Student: A phenylalanine on one of the target's helices sits amid both oily and charged neighbours. What protein is this, and what faces it?

The target sequence is MISPSPVPSSLVKQELKRTCELATQSANRQWHPATGGNFSVRDKGDLCWVSPSGKHKGMLDWKDFLPVDFQSSALVEPCYAKPSDETALHCAVYRADPSARAVMHVHPPHATALIGEDFRLSQNEMLKAFGYKTHELEITVPSLPNTQDMEGLGRGVQLNLELKILVLQGHGVYAWGRTPDEALFRIEALEFLCQLRSLSR

The starting binder is GMSDEELFVVIAFRIMEDIEDAAYEKFIAKIGDDDDDDDDDDDDAIAKYNEKMNEFRRDFMKAIMEIVKAMKKN

Predicted complex (target, then binder):
Amino acid sequence: MISPSPVPSSLVKQELKRTCELATQSANRQWHPATGGNFSVRDKGDLCWVSPSGKHKGMLDWKDFLPVDFQSSALVEPCYAKPSDETALHCAVYRADPSARAVMHVHPPHATALIGEDFRLSQNEMLKAFGYKTHELEITVPSLPNTQDMEGLGRGVQLNLELKILVLQGHGVYAWGRTPDEALFRIEALEFLCQLRSLSR
Amino acid sequence: GMSDEELFVVIAFRIMEDIEDAAYEKFIAKIGDDDDDDDDDDDDAIAKYNEKMNEFRRDFMKAIMEIVKAMKKN
Repeated sequence: MISPSPVPSSLVKQELKRTCELATQSANRQWHPATGGNFSVRDKGDLCWVSPSGKHKGMLDWKDFLPVDFQSSALVEPCYAKPSDETALHCAVYRADPSARAVMHVHPPHATALIGEDFRLSQNEMLKAFGYKTHELEITVPSLPNTQDMEGLGRGVQLNLELKILVLQGHGVYAWGRTPDEALFRIEALEFLCQLRSLSR
Repeated sequence: GMSDEELFVVIAFRIMEDIEDAAYEKFIAKIGDDDDDDDDDDDDAIAKYNEKMNEFRRDFMKAIMEIVKAMKKN
């Protein structure tokens, strides 16, 4: 089912412009040098807007984003530009999590260095002093092999629905949320924790 | 086990997330928009809400980082 000539809604256009700002900020932090990184925003129905492949992500414009049907992972109309090679993972997120409105993928150095193992946070008795049950803050951020097929990517997303963040081994980090900022913040939070972990060694 | 800095950060992010979730639920209930309504007025309200939450996140993260920095210096 292909919509004729889709145009992003007013809110989605604003979110795409914000995504471009965040992509520039992330590029300035060296989180996606050159053409690395990819981003998307959900629109109405089965539509999402995915960043193009092969373009410098620090120089994106909202008009560069391409309309994709996230049920099929295919462009909704023929286009000379191509969406990210990783479009399938963005679409898997939107299929699995109805609350997801933005997917952000970047390569933060400390979180990306979790190659081959999960990042684990354990509880402490001090959590009880702040009124939290200690077991509720046991966090494991799984990492998945980058070579998994479409079916394996979908299972990875399903397993991570509560944390809304996914580490791909030797590749980088995906996160999603209700806005581009919320999605990127999850990656910033993970990167900060990984950085703290590495400094305490 | 977690270091004191890691524990503080985990608790702080959890509190921030709880605040964000509560604010989002209140905002959604206020505009009564479970179904996406392509009214431009609703889009403007959503955009302004998002900008406010972005500012909150930036300020919260900055505060966390300053506190952690102070904790490491003793």

Tutor: It is bacterial methylthioribulose-1-phosphate dehydratase, and a two-helix minibinder covers that residue, Phe185. Every structure and effect here is computed by comparing predicted interfaces, and none is measured. Edited residues belong to the binder, and the partners they touch belong to the target.

Student: Glu6 and Asp21, on the first helix, form salt bridges with Arg197 and Arg178. What is expected of Glu6Lys with Asp21Pro?

Tutor: Binding is likely much impaired relative to the start, and no reliable pose emerges. Lysine may repel Arg197 and proline may disrupt the helix, but their effects can't be separated.

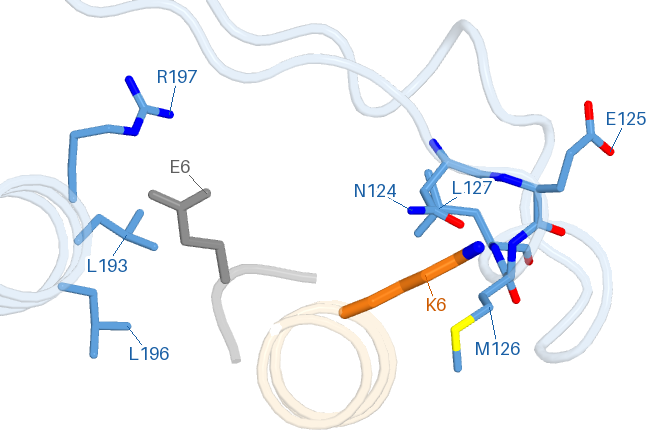
Glu6Lys laid onto the earlier pose near Arg197, with the old side chain gray, the new one orange and target residues blue. Only one of the repeated predictions is pictured each time, with dashes for its possible hydrogen bonds; some don't hold up in repeat predictions, and the text doesn't count them.

Student: Asn50, on the second helix, rests against Thr179. Does Asn50Gln hold the target more firmly?

Tutor: No, far less firmly, the prediction says. The binder's placement becomes uncertain, so perhaps the longer amide fits poorly.

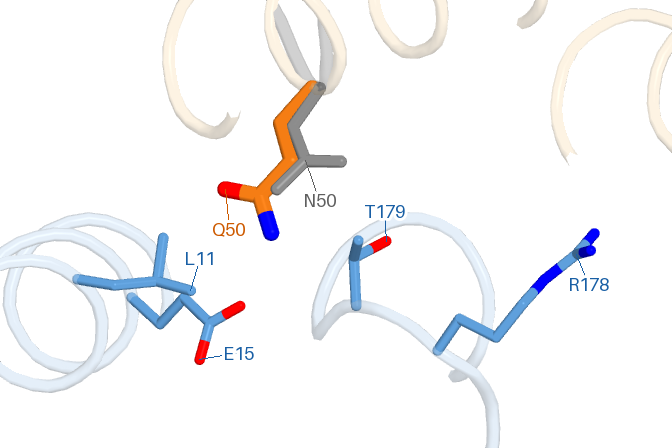
Asn50Gln laid onto the earlier pose near Glu15 and Thr179.

Student: Met2, in the opening loop, lies against Leu121, Ser122 and Gln123. Is Met2Lys an improvement or a regression?

Tutor: A predicted regression, with no dependable pose. A charged tip probably suits that patch less than methionine's oily one.

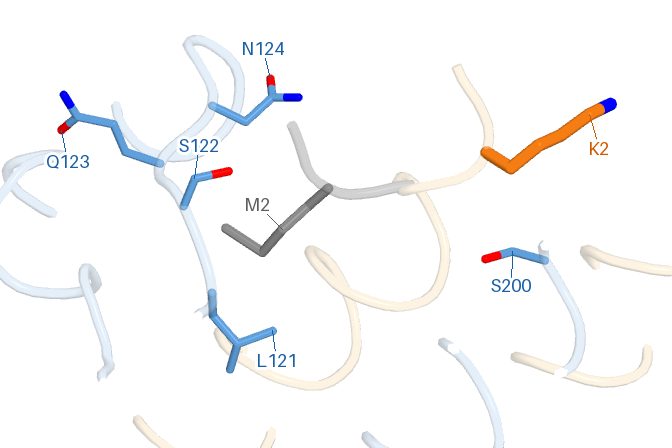
Met2Lys laid onto the earlier pose near Leu121, Ser122 and Gln123.

Student: On the first helix, Val10 grazes Leu121, Leu137, Ile139 and Leu193, while Arg14 meets Tyr132 and Leu137 and hydrogen-bonds to Glu136's backbone. With Val10Ile and Arg14Ala, does binding drop?

Tutor: No, it's predicted to stay about level. Ile10 settles against Leu121 and Leu193, and Ala14 keeps only Tyr132. Either both edits matter little or they offset each other, and the start remains the current lead.

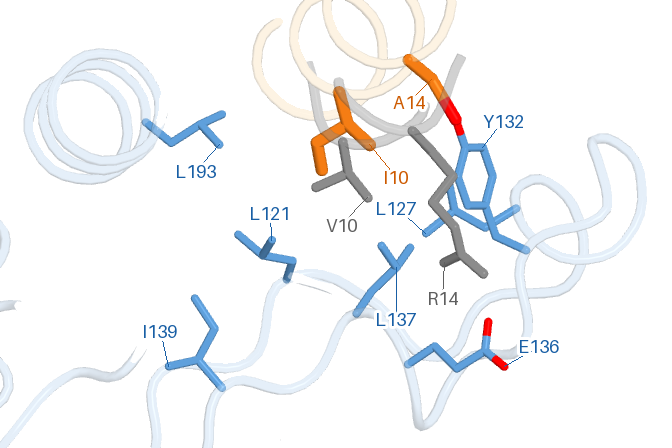
Val10Ile and Arg14Ala near Leu121, Tyr132, Leu137 and Leu193.

Student: Ile46, on the second helix, touches Leu11. What is expected of Ile46Leu together with Arg14Ala, which removes that same arginine?

Tutor: Binding is likely much improved, and this becomes the current lead. Leu46 reaches Leu11, Gln14 and Glu15, while Ala14 has no lasting partner. The binder's Met2 backbone and Asp4 gain hydrogen bonds to Asn124, and its Arg58 no longer sits near the like-charged Arg18. Leucine's shape may fit better, though neither edit is tested alone.

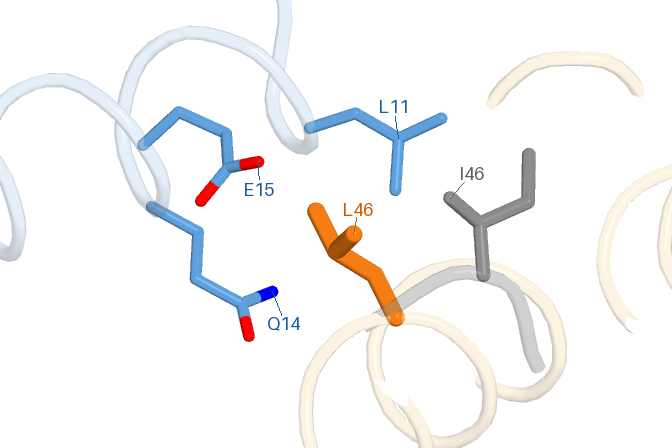
Ile46Leu near Leu11, Gln14 and Glu15.

Student: Glu17 and Asp21, on the first helix, pair with Arg186 and Arg178. Do Glu17Gln and Asp21Ile tighten the hold?

Tutor: No, the modelled hold is about as firm. The pose shifts, with Gln17 against Glu182 and Phe185, Ile21 against Arg178, and the binder's Tyr24 hydrogen-bonding to Glu15. New contacts may compensate for the lost salt bridges. The current lead stays.

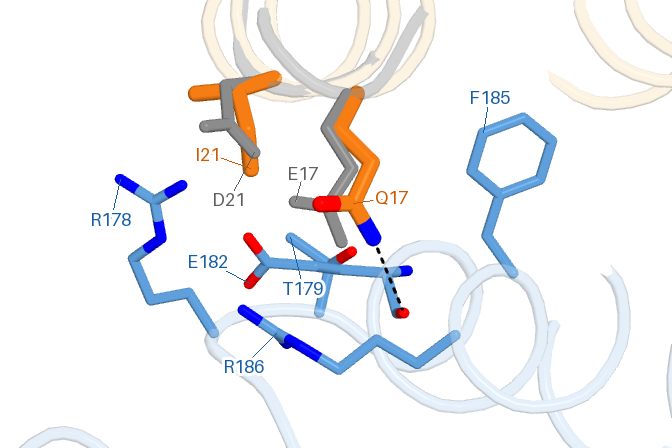
Glu17Gln and Asp21Ile near Arg178, Glu182 and Arg186, with the old binder laid onto the new pose.

Student: On the second helix, Ala47's backbone hydrogen-bonds to Gln14. Is Ala47Gly a gain or a loss?

Tutor: A predicted loss. Gly47 makes no stable contact, and the binder's Asp43 loses its bonds to Ser10 and Gln14. Glycine's flexibility may loosen this stretch of helix.

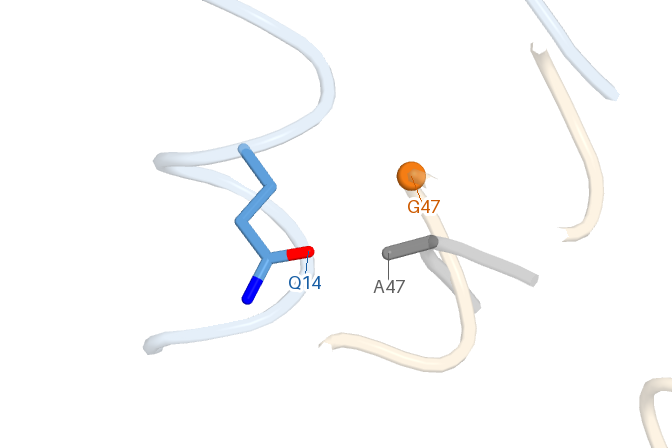
Ala47Gly near Gln14.

Student: Asp4, early in the first helix, bonds to Asn124 and touches Met126. Assuming Asp4Pro, does binding fall?

Tutor: No, it's predicted to hold roughly steady, so the current lead stands. Both contacts go, as does Met2's backbone bond, suggesting they contribute little. Proline is also often tolerated where a helix begins.

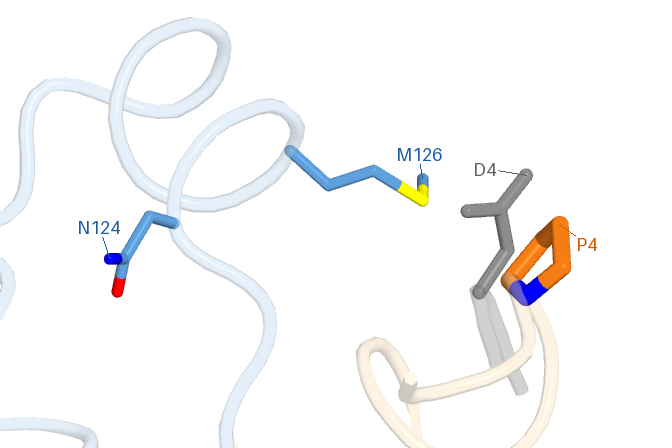
Asp4Pro near Asn124 and Met126.

Student: Met2 now lies against Leu121 and Ser122, with its backbone bonded to Asn124. What is the outlook for Met2Glu?

Tutor: Binding is likely impaired. Glu2 still touches Leu121 and hydrogen-bonds to Ser122, but the binder's Leu7 leaves Met126 and its Leu46 leaves Gln14. Since either charge fares poorly here, methionine's nonpolar character may be what counts.

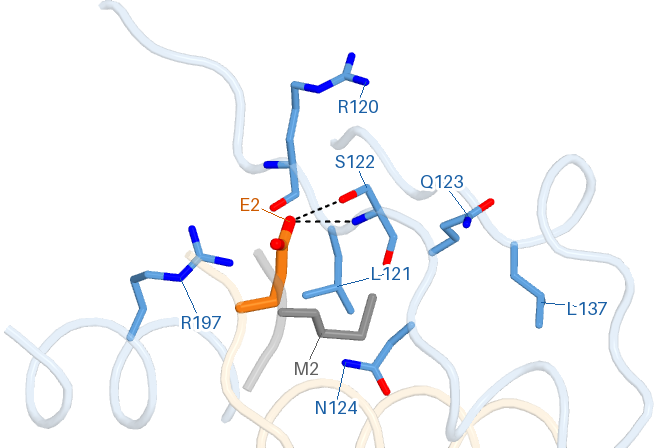
Met2Glu near Leu121, Ser122 and Asn124.

Student: Met71, late in the second helix, only brushes Met126. Would Met71Tyr bind more firmly?

Tutor: No, far less firmly, by prediction. Tyr71 finds no consistent partner, and the Asp4 bond to Asn124 and Leu46 contact with Gln14 disappear. Such small changes don't explain so large a drop.

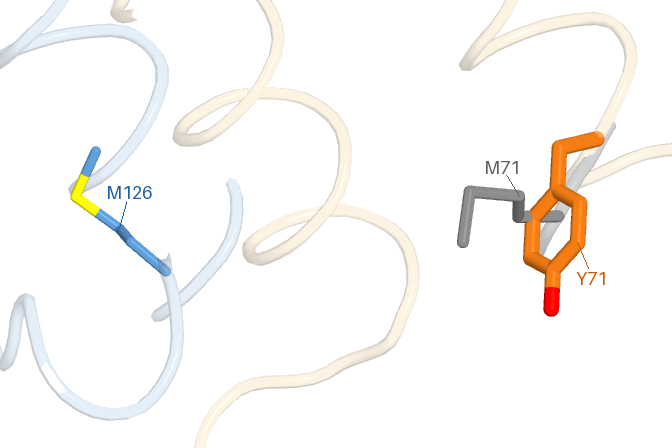
Met71Tyr near Met126.

Student: Glu17 pairs with Arg186, and Arg57, on the second helix, lies across Asp181, Glu182 and Phe185. Is Glu17Met with Arg57His an advance or a setback?

Tutor: A large predicted setback, without a trustworthy pose. Histidine is shorter and mostly neutral, so it may serve that acidic patch poorly, but Glu17Met could share the blame.

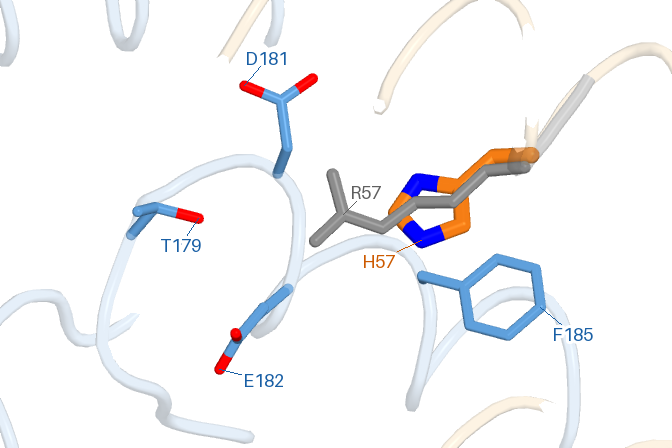
Arg57His near Asp181, Glu182 and Phe185.

Student: Met2 sits on Leu121 and Ser122, and Asn54, on the second helix, hydrogen-bonds to Asp181. Would Met2Thr with Asn54Arg lower binding?

Tutor: Yes, it's predicted to drop. Thr2 merely skims Arg197, and Arg54 ends up against the positive Arg18. Lost packing and charge repulsion are both plausible causes.

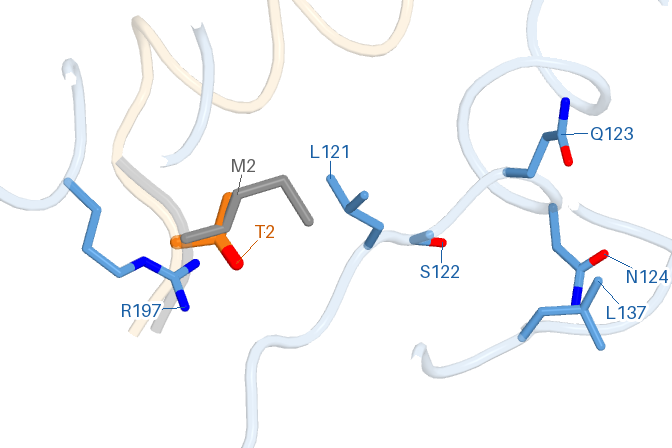
Met2Thr near Leu121, Ser122 and Arg197.

Student: Val9, on the first helix, contacts Phe192 and Leu193. What is expected of Val9Ala?

Tutor: Binding is likely improved, making this the current lead. Ala9 keeps Phe192, and the binder's Phe13 gains Phe192 and Leu193, although the bonds to Asn124 go. The smaller side chain may let that ring settle closer, and alanine also favors helices.

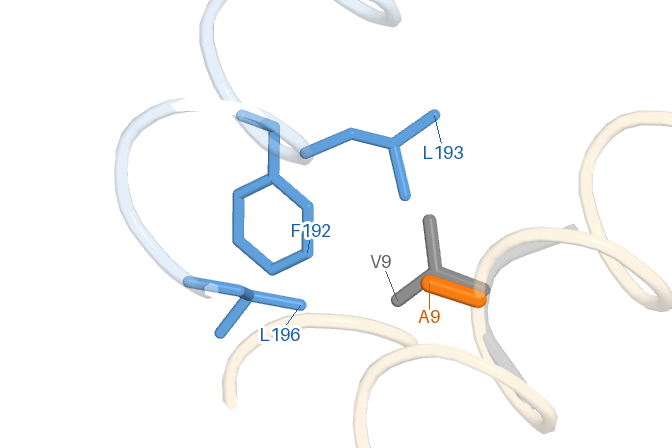
Val9Ala near Phe192, Leu193 and Leu196.

Student: Arg57 still spans Asp181, Glu182 and Phe185. Does Arg57Asn give a firmer grip?

Tutor: No, a far weaker one is predicted, and the pose is unresolved. This single edit suggests that arginine's reach, its charge or both matter here.

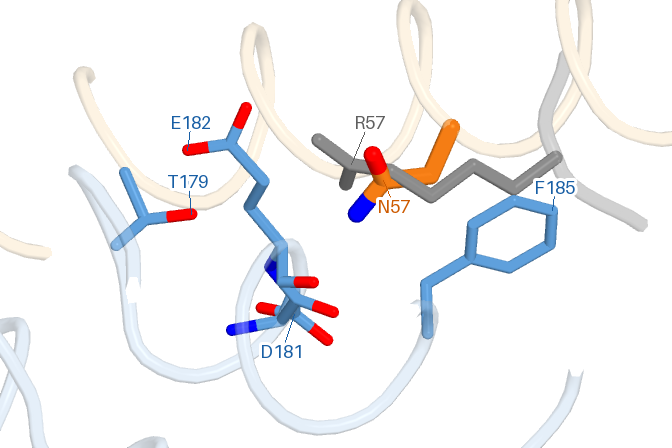
Arg57Asn laid onto the earlier pose near Asp181, Glu182 and Phe185.

Student: Asn50 now hydrogen-bonds to Glu15. Is Asn50Gln, combined with Arg57Gln at that acidic patch, better or worse?

Tutor: Far worse in predicted binding, with no convincing pose. Glutamine lacks arginine's charge, but with both positions changed, neither edit can be singled out.

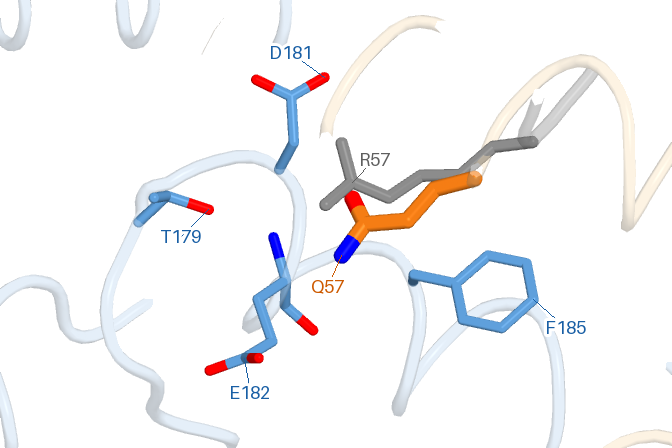
Arg57Gln near Asp181, Glu182 and Phe185.

Student: Suppose Asn50Gln alone changes that partner of Glu15 in the current lead. Does binding drop?

Tutor: Yes, it's predicted to drop sharply. Gln50 keeps the Glu15 bond, yet the binder's Ala47 loses Gln14 and its Arg57 loses Glu182. The extra methylene may nudge the second helix out of place.

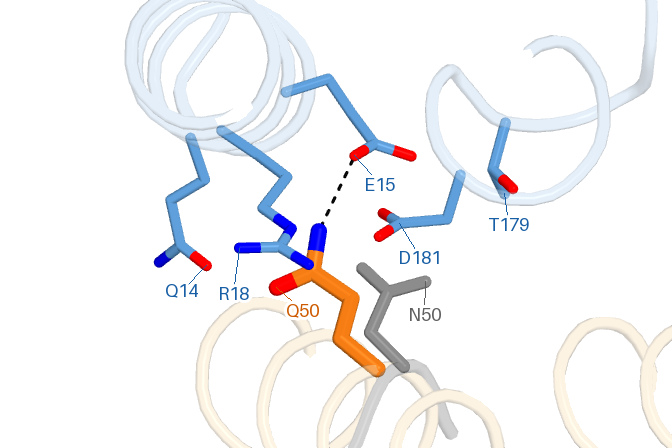
Asn50Gln near Gln14, Glu15 and Arg18.

Student: Val10 now nestles against Leu121, Leu127 and Leu193. What is expected of Val10Ile by itself?

Tutor: Binding is likely comparable, and the current lead is kept. Ile10 retains Leu121 and Leu193 but not Leu127, so this oily spot seems to accept either size.

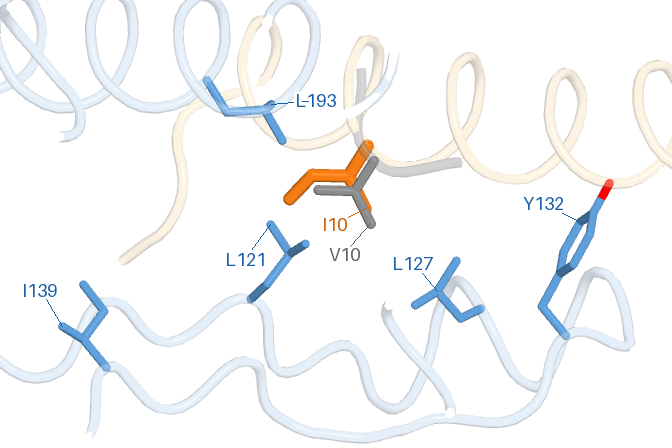
Val10Ile near Leu121, Leu127 and Leu193.

Student: Asp42, on the second helix, touches Leu11, and Asn50 bonds to Glu15. Do Asp42Leu and Asn50Gln bind more firmly?

Tutor: No, much less firmly in the prediction. Leu42 hardly reaches Leu11, Gln50 only grazes Glu15 and Arg18, and the binder's Asp43 and Ala47 lose their backbone bonds to Gln14. Asn50Gln alone does similar harm, so Leu42's own effect is unclear.

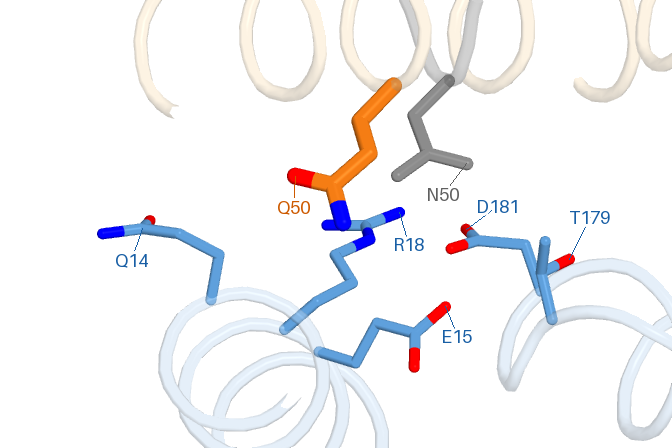
Asn50Gln near Gln14, Glu15 and Arg18.

Student: Which design comes out best overall?

Tutor: The one carrying Val9Ala, Arg14Ala and Ile46Leu. It is predicted to bind far better than the start, with a confidently modelled interface.

Its sequence is GMSDEELFAVIAFAIMEDIEDAAYEKFIAKIGDDDDDDDDDDDDALAKYNEKMNEFRRDFMKAIMEIVKAMKKN

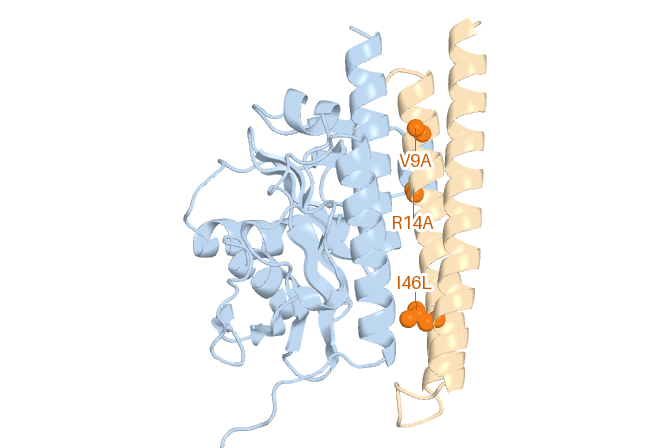
The final complex, with the target pale blue, the binder pale orange and side chains that differ from the start as orange spheres.

Student: So what does this target want from a binder?

Tutor: The predictions favor a hydrophobic face over the target's Phe185, Phe192 and Leu193. The binder's Phe13 spans that surface, with small Ala9 beside it, valine or isoleucine at 10, and Met61 nearby. They also favor methionine at binder position 2 against Leu121, and Leu46 against the target's Leu11, Gln14 and Glu15, though that gain comes jointly with Ala14.

At the polar edge, they favor the binder's long, positive Arg57 across Asp181 and Glu182, and its short Asn50 beside Glu15. Binder position 4 is more forgiving, and the salt bridges from 17 and 21 can be traded together for other contacts.

In the binder, they argue against a charge at 2, glycine at 47, glutamine at 50, a shorter neutral residue at 57 and tyrosine at 71. Lys6 with Pro21, and Thr2 with Arg54, are disfavored as pairs.